The starting design is an 84-residue minibinder whose two helices lie against a DUF1579 domain-containing protein from an Acidobacteriota bacterium. Every structure and binding effect described here is computed, not measured.

Target sequence (possibly one domain of the protein): MSVLDNLIHMLAPLTANCSDFKEQWAKASQRQSGDVGGCWEGEWISAATGHRGRLRCVVDAVSAELWRLSFRGEYAKVFRACYPTDFNVVQEEDGRWTFSGGSNLGALAGGAYEYRGTATLEALTCSYKSARDHGEFRLRKL

Starting design: MTKEEQLEKFLRKEQKKAEKFIDDYNRKMYKLGDKVLKKADDEENLEKYKKKAEKLIKDFLKKQRKLLKKFLRKYKKKLKKLNQ

Structure prediction before any mutation:
């Protein structure tokens, strides 16, 4: 990402807000599926600061190689951030997925992020990192 | 310096200003969050802290919009100078 692009994302107002997440979550929770699509819940933990919070996610498996995720993260009960991201996905011979992704989340969510991790139909573990933070999140499918 | 190097130097200086602006917000957010985690043990206290968080975010977004507009003006001027 260029310096100009990073600057604009750092100074642009967030366009994704949490009002869309409530509807996405409600629709996804009404669907039962045997795939990764649906509602996932867990926790993020910063290794850099020790902060943590609840994390929820709606997953949409757009294709076998692309998942679209809508995240809602929380901190200290009074802060929240909602953001979309895409995971590039490869399914391994043993049936689990490995993924990588990246997004620029705007200033309130800490800017540009890189993601790497693994998932099964029941559990997702991810390392995240940005210029200002790094850590993990773990989600379970509801 | 080449025109590309001058532009890159300008952009990196502006990026540092944006990073400081964001760091100042993060410091305030973590300070407020620590207070909530320690003290918000009933709904009245939690509602008080929610209002403080909403004000902090509102003030940040207002400043963010102003800084973006200011940056875009500076950027246009810089491009014109480099193309003279």
């Amino acid at each position: 990402m260029s310096v100009l692009d990073n600057l604009i994302h750092m100074l642009a107002p967030l366009t994704a807000n949490c009002s869309d997440f409530k509807e996405q979550w409600a629709k996804a929770s009404q669907r039962q599926s045997g795939d990764v699509g649906g509602c996932w819940e867990g926790e993020w933990i910063s290794a850099a600061t020790g902060h943590r919070g609840r994390l929820r996610c709606v997953v949409d498996a757009v294709s076998a190689e692309l998942w679209r995720l809508s995240f809602r993260g929380e901190y200290a009960k009074v802060f929240r951030a909602c953001y979309p991201t895409d995971f590039n996905v490869v399914q391994e011979e043993d049936g689990r997925w490995t993924f990588s992704g990246g997004s620029n989340l705007g200033a309130l969510a800490g800017g540009a992020y890189e993601y790497r991790g693994t998932a099964t139909l029941e559990a997702l573990t991810c390392s995240y990192k940005s210029a200002r933070d790094h850590g993990e999140f773990r989600l379970r499918k509801l | 310096m080449t025109k590309e190097e001058q532009l890159e130097k300008f952009l990196r200086k502006e990026q540092k200003k944006a990073e400081k602006f964001i760091d100042d917000y993060n410091r305030k957010m973590y300070k407020l969050g620590d207070k909530v985690l320690k003290k918000a043990d009933d709904e009245e206290n939690l509602e008080k802290y929610k209002k403080k968080a909403e004000k902090l975010i509102k003030d940040f977004l207002k400043k963010q919009r102003k800084l973006l507009k200011k940056f875009l003006r500076k950027y246009k001027k810089k491009l014109k100078k480099l193309n003279q």

At one end, the binder's helices cradle a target helix bearing Val3, Leu4, Leu7, Met10 and Leu11. In the middle they meet the target's loop residues Ala107, Leu108 and Arg132. At the other end they cover the target's strand and loop from Tyr75 to Phe79. Each step mutates the binder, starting from the best design so far.

## Step 1: Positions 18, 21, 33 and 75

True or false: A18P, F21D, G33D and Y75L together should favor binding.

Result: False; they are predicted to disfavor it greatly.

The variant finds no reliable pose. Binder Ala18 originally packs on target Met10 and Leu11, and binder Tyr75 on target Leu4. Proline could disrupt the first helix, while the aspartates put charge near target Leu11 and Phe79, which binder Phe21 and Gly33 respectively graze. No single mutation can be blamed.

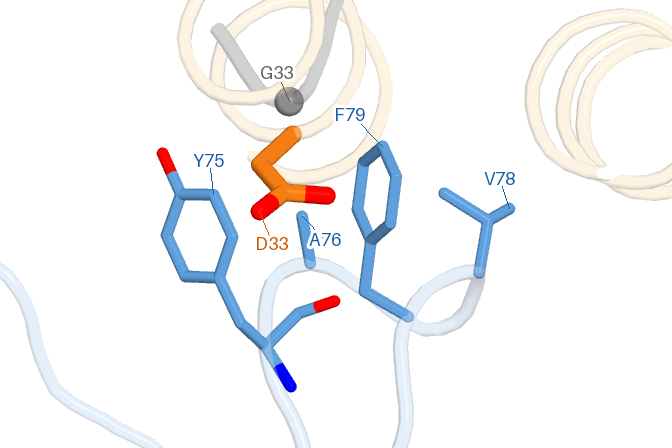
G33D, laid onto the earlier pose beside target Tyr75, Ala76, Val78 and Phe79, with the old side chain gray, the new one orange and target residues blue. In every panel, a dashed line is a polar contact in that particular model; some don't hold up in repeat predictions, and the text doesn't count them.

## Step 2: Position 30

Is Y30Q a neutral change for binding?

Result: No, it is predicted to be detrimental.

Binder Tyr30 rests against target His51 and Tyr75, whereas glutamine only brushes the tyrosine. A flat ring probably suits these aromatic neighbors better than a flexible amide. A new contact between binder Arg65 and target Pro13 does not compensate.

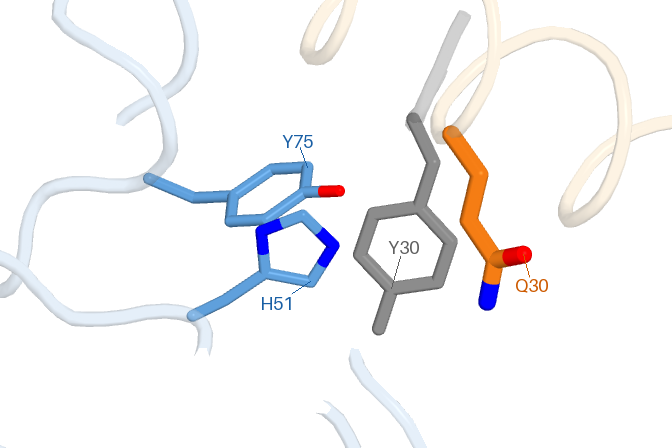
Y30Q beside target His51 and Tyr75.

## Step 3: Positions 22, 30, 40 and 68

Would you expect I22Y, Y30F, A40R and L68V to strengthen, weaken or preserve binding?

Result: They weaken it, by this estimate.

Binder Tyr22 keeps isoleucine's contacts with target Met10 and Ala107, reaches Gly110 and hydrogen bonds to the Met10 backbone. Binder Phe30 and Val68 retain their partners, and position 40 stays off the interface. Although some contacts form elsewhere, binder Ala18 loses target Met10 and Leu11. Perhaps the bulky tyrosine pushes that stretch away, but the mutations cannot be separated.

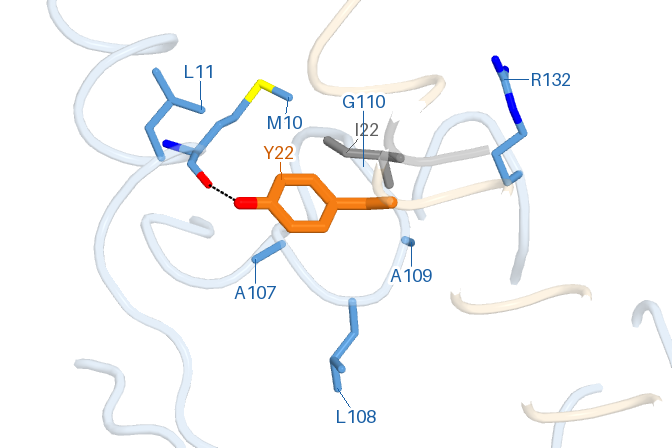
I22Y among target Met10, Ala107, Gly110 and their neighbors.

## Step 4: Position 50

Suppose we can only afford variants that improve binding. Does K50E qualify?

Result: It qualifies; predicted binding goes up.

Lys50, on the binder's second helix, packs on target Val78. Glutamate keeps that contact and adds a salt bridge to target Arg80, so the likely gain is attraction where like charges stood. Binder Leu61 also picks up target Thr15, and binder Phe71 reaches target Leu11. K50E is carried forward.

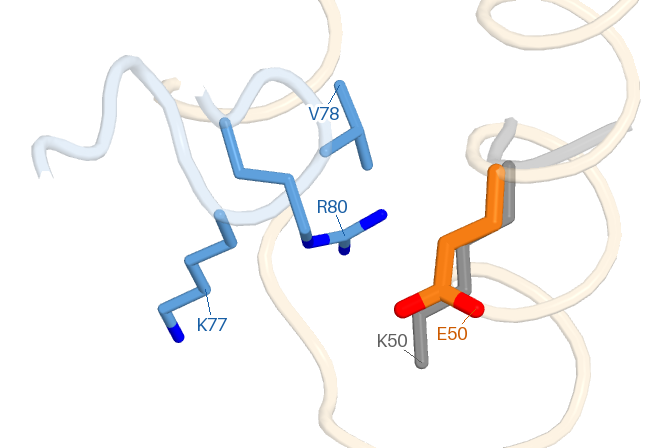
K50E with target Lys77, Val78 and Arg80.

## Step 5: Position 29

Is the effect of M29K on affinity positive, negative or null?

Result: Positive, according to the prediction.

Met29, on the binder's first helix, touches target Phe79. Lysine packs on both Phe79 and target Tyr75, though binder Phe71 slips off target Leu11. Lysine's long hydrocarbon stem can lie against rings, and its charge may interact favorably with their faces. M29K joins K50E in the best design so far.

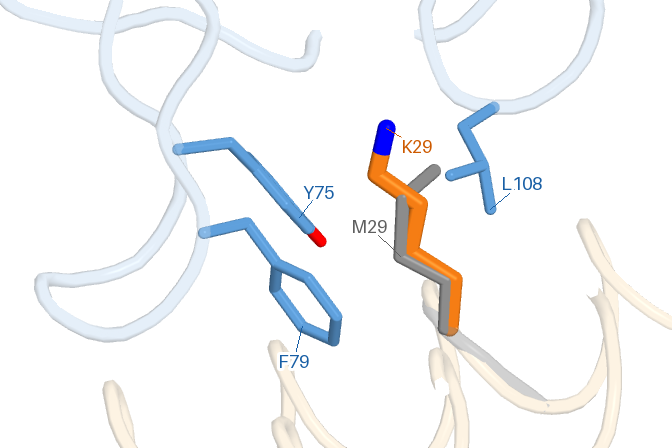
M29K with target Tyr75, Phe79 and Leu108.

## Step 6: Positions 23, 29, 33 and 56

Is the combination D23T, K29H, G33E and L56A an upgrade?

Result: No, it is a large predicted downgrade.

No dependable pose emerges. The mutations remove binder Asp23's salt bridge to target Arg132 and replace binder Lys29 and Leu56, which both pack on target Phe79. Binder Gly33 again acquires an acidic side chain where room may be scarce. Any of these could contribute.

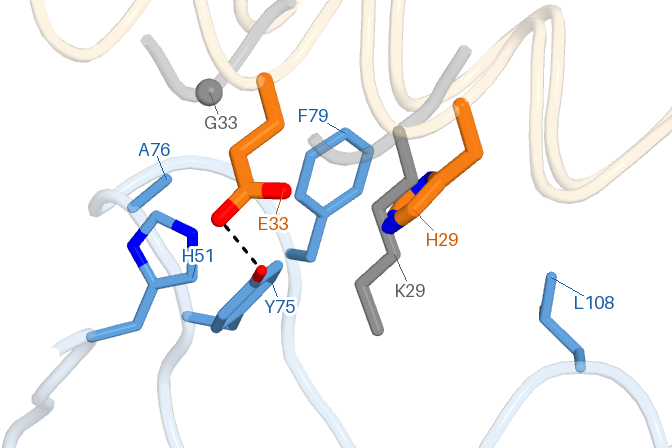
K29H and G33E near target His51, Tyr75, Ala76, Phe79 and Leu108.

## Step 7: Positions 30, 46, 64 and 71

True or false: Y30F, L46Y, Q64E and F71R should improve on the best design so far.

Result: False; predicted binding falls sharply.

Binder Phe30 and Tyr46 keep the old contacts. Binder Gln64, however, hydrogen bonds to the backbone of target Met10 and Ala12, and Glu64 loses both bonds, plausibly because it lacks the amide donor. Binder Arg71 gives up phenylalanine's packing on target Leu4 and Leu7, touching Leu11 instead. Several other contacts on the second helix also disappear. Positions 64 and 71 are the likeliest causes, though neither is isolated.

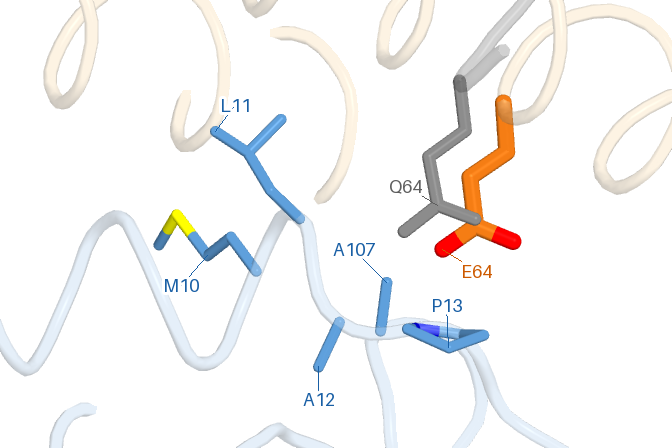
Q64E near target Met10, Leu11, Ala12, Pro13 and Ala107.

## Step 8: Positions 11, 23, 26 and 30

Are L11T, D23Y, N26W and Y30L neutral as a set?

Result: No, they are computed to be detrimental.

Binder Tyr23 packs on target Arg132 but cannot replace aspartate's salt bridge. Binder Thr11 still meets target Val3 and Leu4, with less nonpolar surface, while binder Gln15 and Ala18 lose target Met10. Binder Trp26 adds contacts around target Gly110, and binder Leu30 keeps its packing and adds a backbone hydrogen bond to target Tyr75. The losses apparently outweigh these gains.

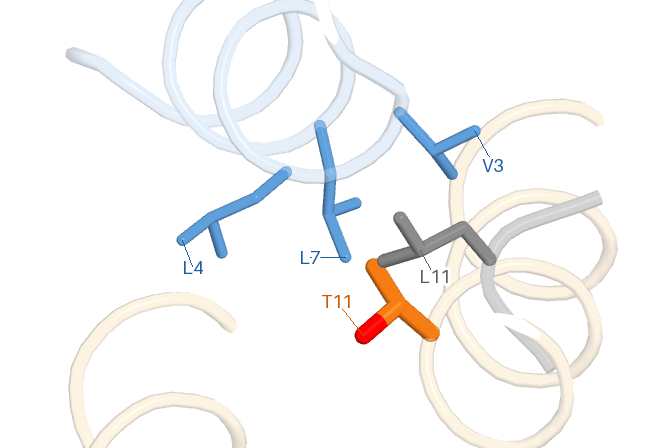
L11T facing target Val3, Leu4 and Leu7.

## Step 9: Position 26

What is your best estimate: does N26W alone strengthen, weaken or preserve binding?

Result: It preserves it, by this estimate.

Binder Asn26 merely skims target Arg132. Tryptophan covers target Leu108, Ala109, Gly110 and Arg132 and hydrogen bonds to the Ala107 backbone. Other contacts loosen, including binder Ile22 on target Met10, so the gains may simply be offset. This suggests that step 8 suffers from its other mutations. Asn26 stays.

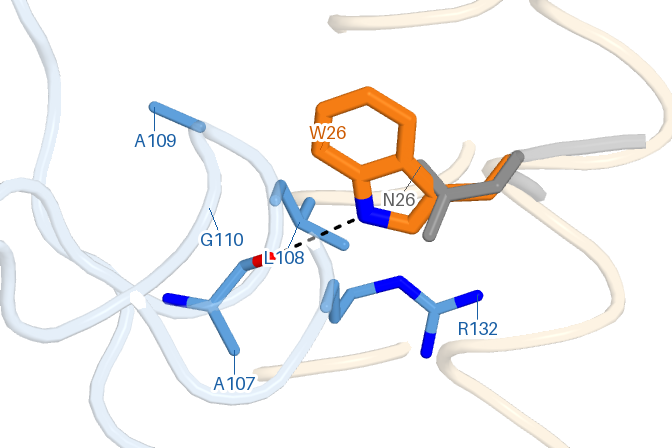
N26W against target Ala107 through Gly110 and Arg132.

## Step 10: Positions 33, 64, 68 and 71

With a budget only for improvements, do G33W, Q64L, L68I and F71Y make the cut?

Result: They do not; predicted binding drops steeply.

The model cannot place this variant with confidence. Tryptophan at binder position 33 may crowd the target's Tyr75 to Phe79 stretch, and leucine cannot make binder Gln64's hydrogen bonds. The other two mutations more gently alter side chains that pack on target Leu4, Leu7 and Leu11. Their separate effects are unknown.

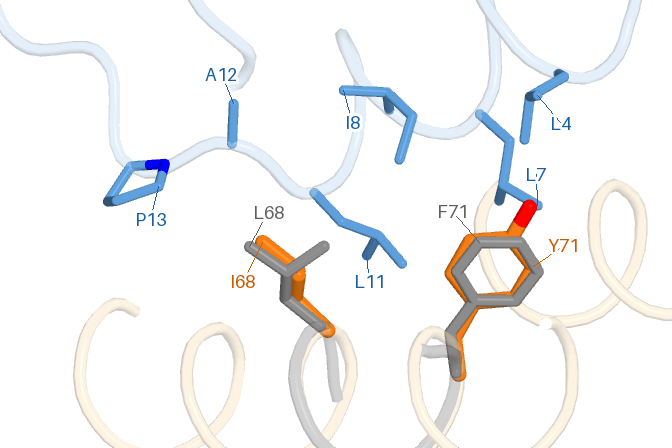
F71Y and L68I, laid onto the earlier pose near target Leu4, Leu7 and Leu11.

## Step 11: Positions 11, 15, 50 and 67

Do L11M, Q15D, E50D and L67V have a positive, negative or null effect on affinity?

Result: Negative, in the model.

Binder Met11 keeps target Leu4 but loses Val3. Binder Asp15 hardly reaches the target helix, where glutamine packs on Val3 and Met10. Binder Asp50 retains the Arg80 salt bridge but leaves target Val78, and binder Val67 loses a faint contact with target Leu11. Three side chains become shorter, so reduced reach is a reasonable explanation.

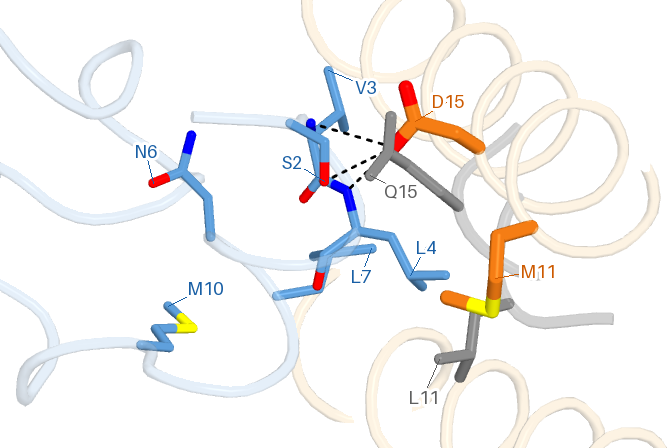
Q15D and L11M near target Val3, Leu4, Asn6, Leu7 and Met10.

## Step 12: Position 30

Is Y30H an upgrade?

Result: No, the prediction makes it more of a sidegrade.

Like tyrosine, binder His30 packs on target His51 and Tyr75; elsewhere, binder Glu19 leaves target Arg132. Taken with step 2, this suggests that the flat ring matters more than tyrosine's hydroxyl. Tyr30 is retained.

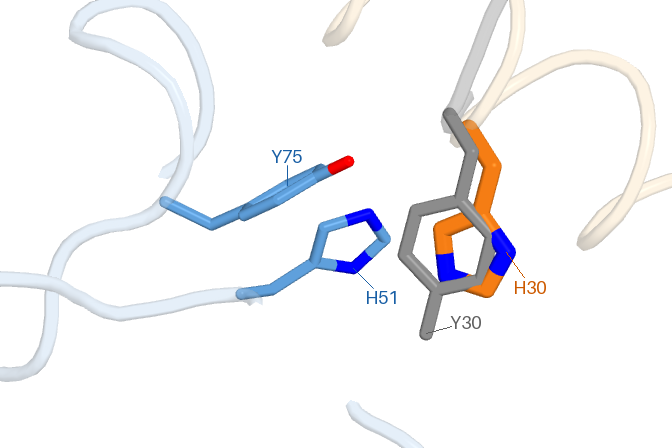
Y30H beside target His51 and Tyr75.

## Step 13: Positions 12, 19, 25 and 32

True or false: R12Q, E19L, Y25F and L32Y should favor binding.

Result: False; they are expected to disfavor it.

Binder Gln12, Phe25 and Tyr32 keep target Val3, Leu108 and Phe79, respectively. Binder Leu19 holds target Met10 but loses Arg132, removing an acid near that positive charge. Elsewhere, binder Lys29 leaves target Tyr75 and binder Leu56 leaves target Phe79, perhaps displaced by the larger Tyr32. The contacts do not single out a cause.

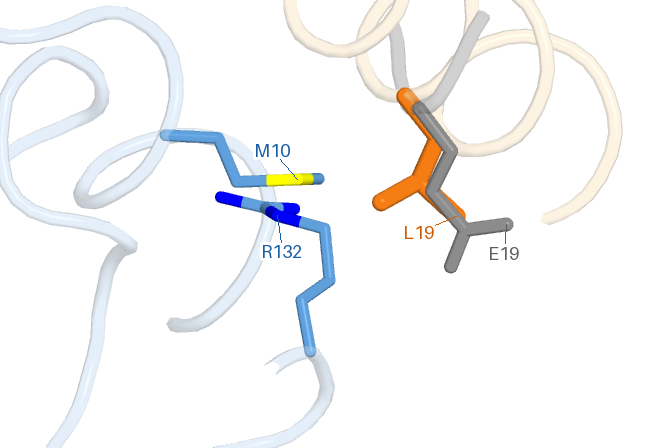
E19L with target Met10 and Arg132.

## Step 14: Positions 15, 18, 37 and 68

Taken together, are Q15E, A18V, L37E and L68Q neutral for binding?

Result: No, they are predicted to be beneficial.

Binder Glu15 keeps target Val3, trades Met10 for Leu7 and hydrogen bonds to Asn6. Binder Val18 adds target Leu7 to alanine's contacts with Met10 and Leu11, plausibly filling spare nonpolar space. Binder Glu37 and Gln68 still touch target Ala76 and Leu11, respectively, and binder Phe71 regains target Leu11. A closer fit to the target helix may explain the gain, but the credit is shared, and all four are carried forward.

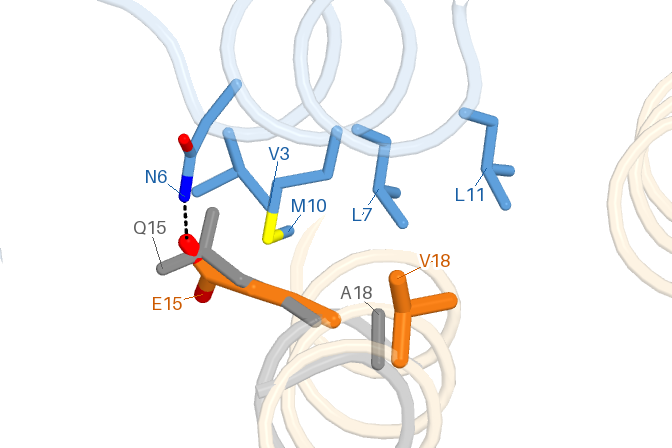
Q15E and A18V against target Val3, Asn6, Leu7, Met10 and Leu11.

## Step 15: Position 34

Would you estimate that D34E strengthens, weakens or preserves binding?

Result: It preserves it, as modelled.

Either acid at binder position 34 only grazes target His51 and Tyr75, so the extra length seems to find nothing useful. Binder Leu46 loses target Lys77 without apparent cost. Asp34 remains.

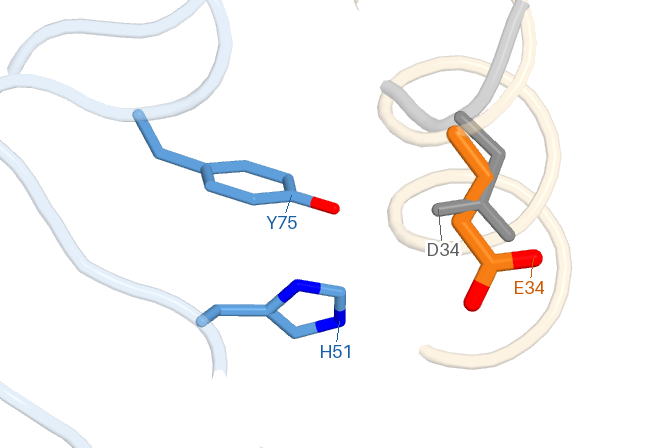
D34E near target His51 and Tyr75.

## Step 16: Position 8

If only improvements earn a place, does E8A qualify?

Result: It does not; predicted binding is flat.

Binder Glu8 scarcely meets target Val3, and alanine makes no lasting contact. This edge position probably has little to lose, and Glu8 is kept.

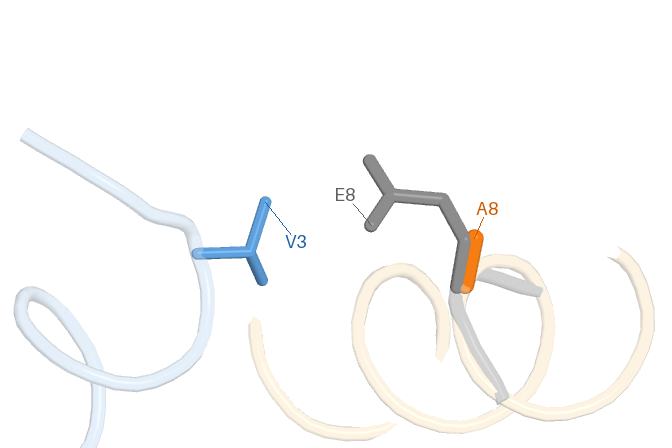
E8A near target Val3.

## What this target wants

The best design overall comes from step 14 and carries Q15E, A18V, M29K, L37E, K50E and L68Q. It is predicted to bind far better than the starting design, with a confidently modelled interface.

Final design: MTKEEQLEKFLRKEEKKVEKFIDDYNRKKYKLGDKVEKKADDEENLEKYEKKAEKLIKDFLKKQRKLQKKFLRKYKKKLKKLNQ

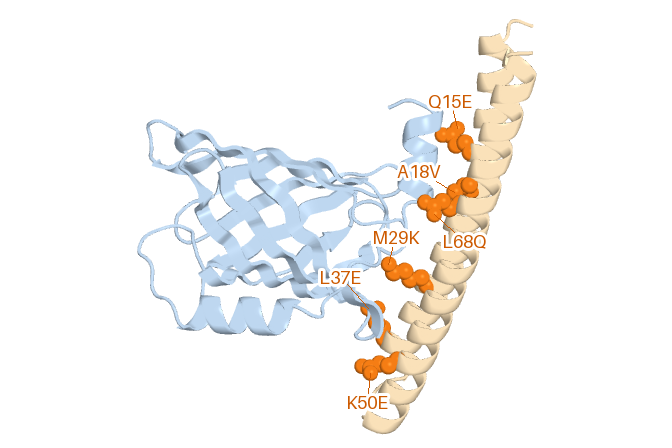
The final complex, with the target pale blue, the binder pale orange and side chains that differ from the start as orange spheres.

The predictions favor nonpolar cover for the target helix, supplied by binder Leu11, Val18, Ile22 and Phe71. Binder Glu15 hydrogen bonds to target Asn6, and binder Gln64 to the backbone of target Met10 and Ala12. Binder Tyr25, Ile57 and Phe60 pack around target Leu108, while binder Leu32, Ala53 and Leu56 meet target Phe79.

Single mutations give the clearest guidance. They favor glutamate at binder position 50, opposite target Arg80, and a ring at 30, against target His51 and Tyr75. They also favor lysine at 29, which lies on target Tyr75 and Phe79 and, in the final model, hydrogen bonds to the Leu108 backbone.

Less certainly, since these mutations come in groups, the predictions favor keeping binder Gly33, Gln64 and Phe71, along with Asp23's salt bridge to target Arg132. They caution against proline within the first helix and against shortening side chains at 15 and 50. Extra contacts alone, as with binder Trp26, need not improve predicted binding.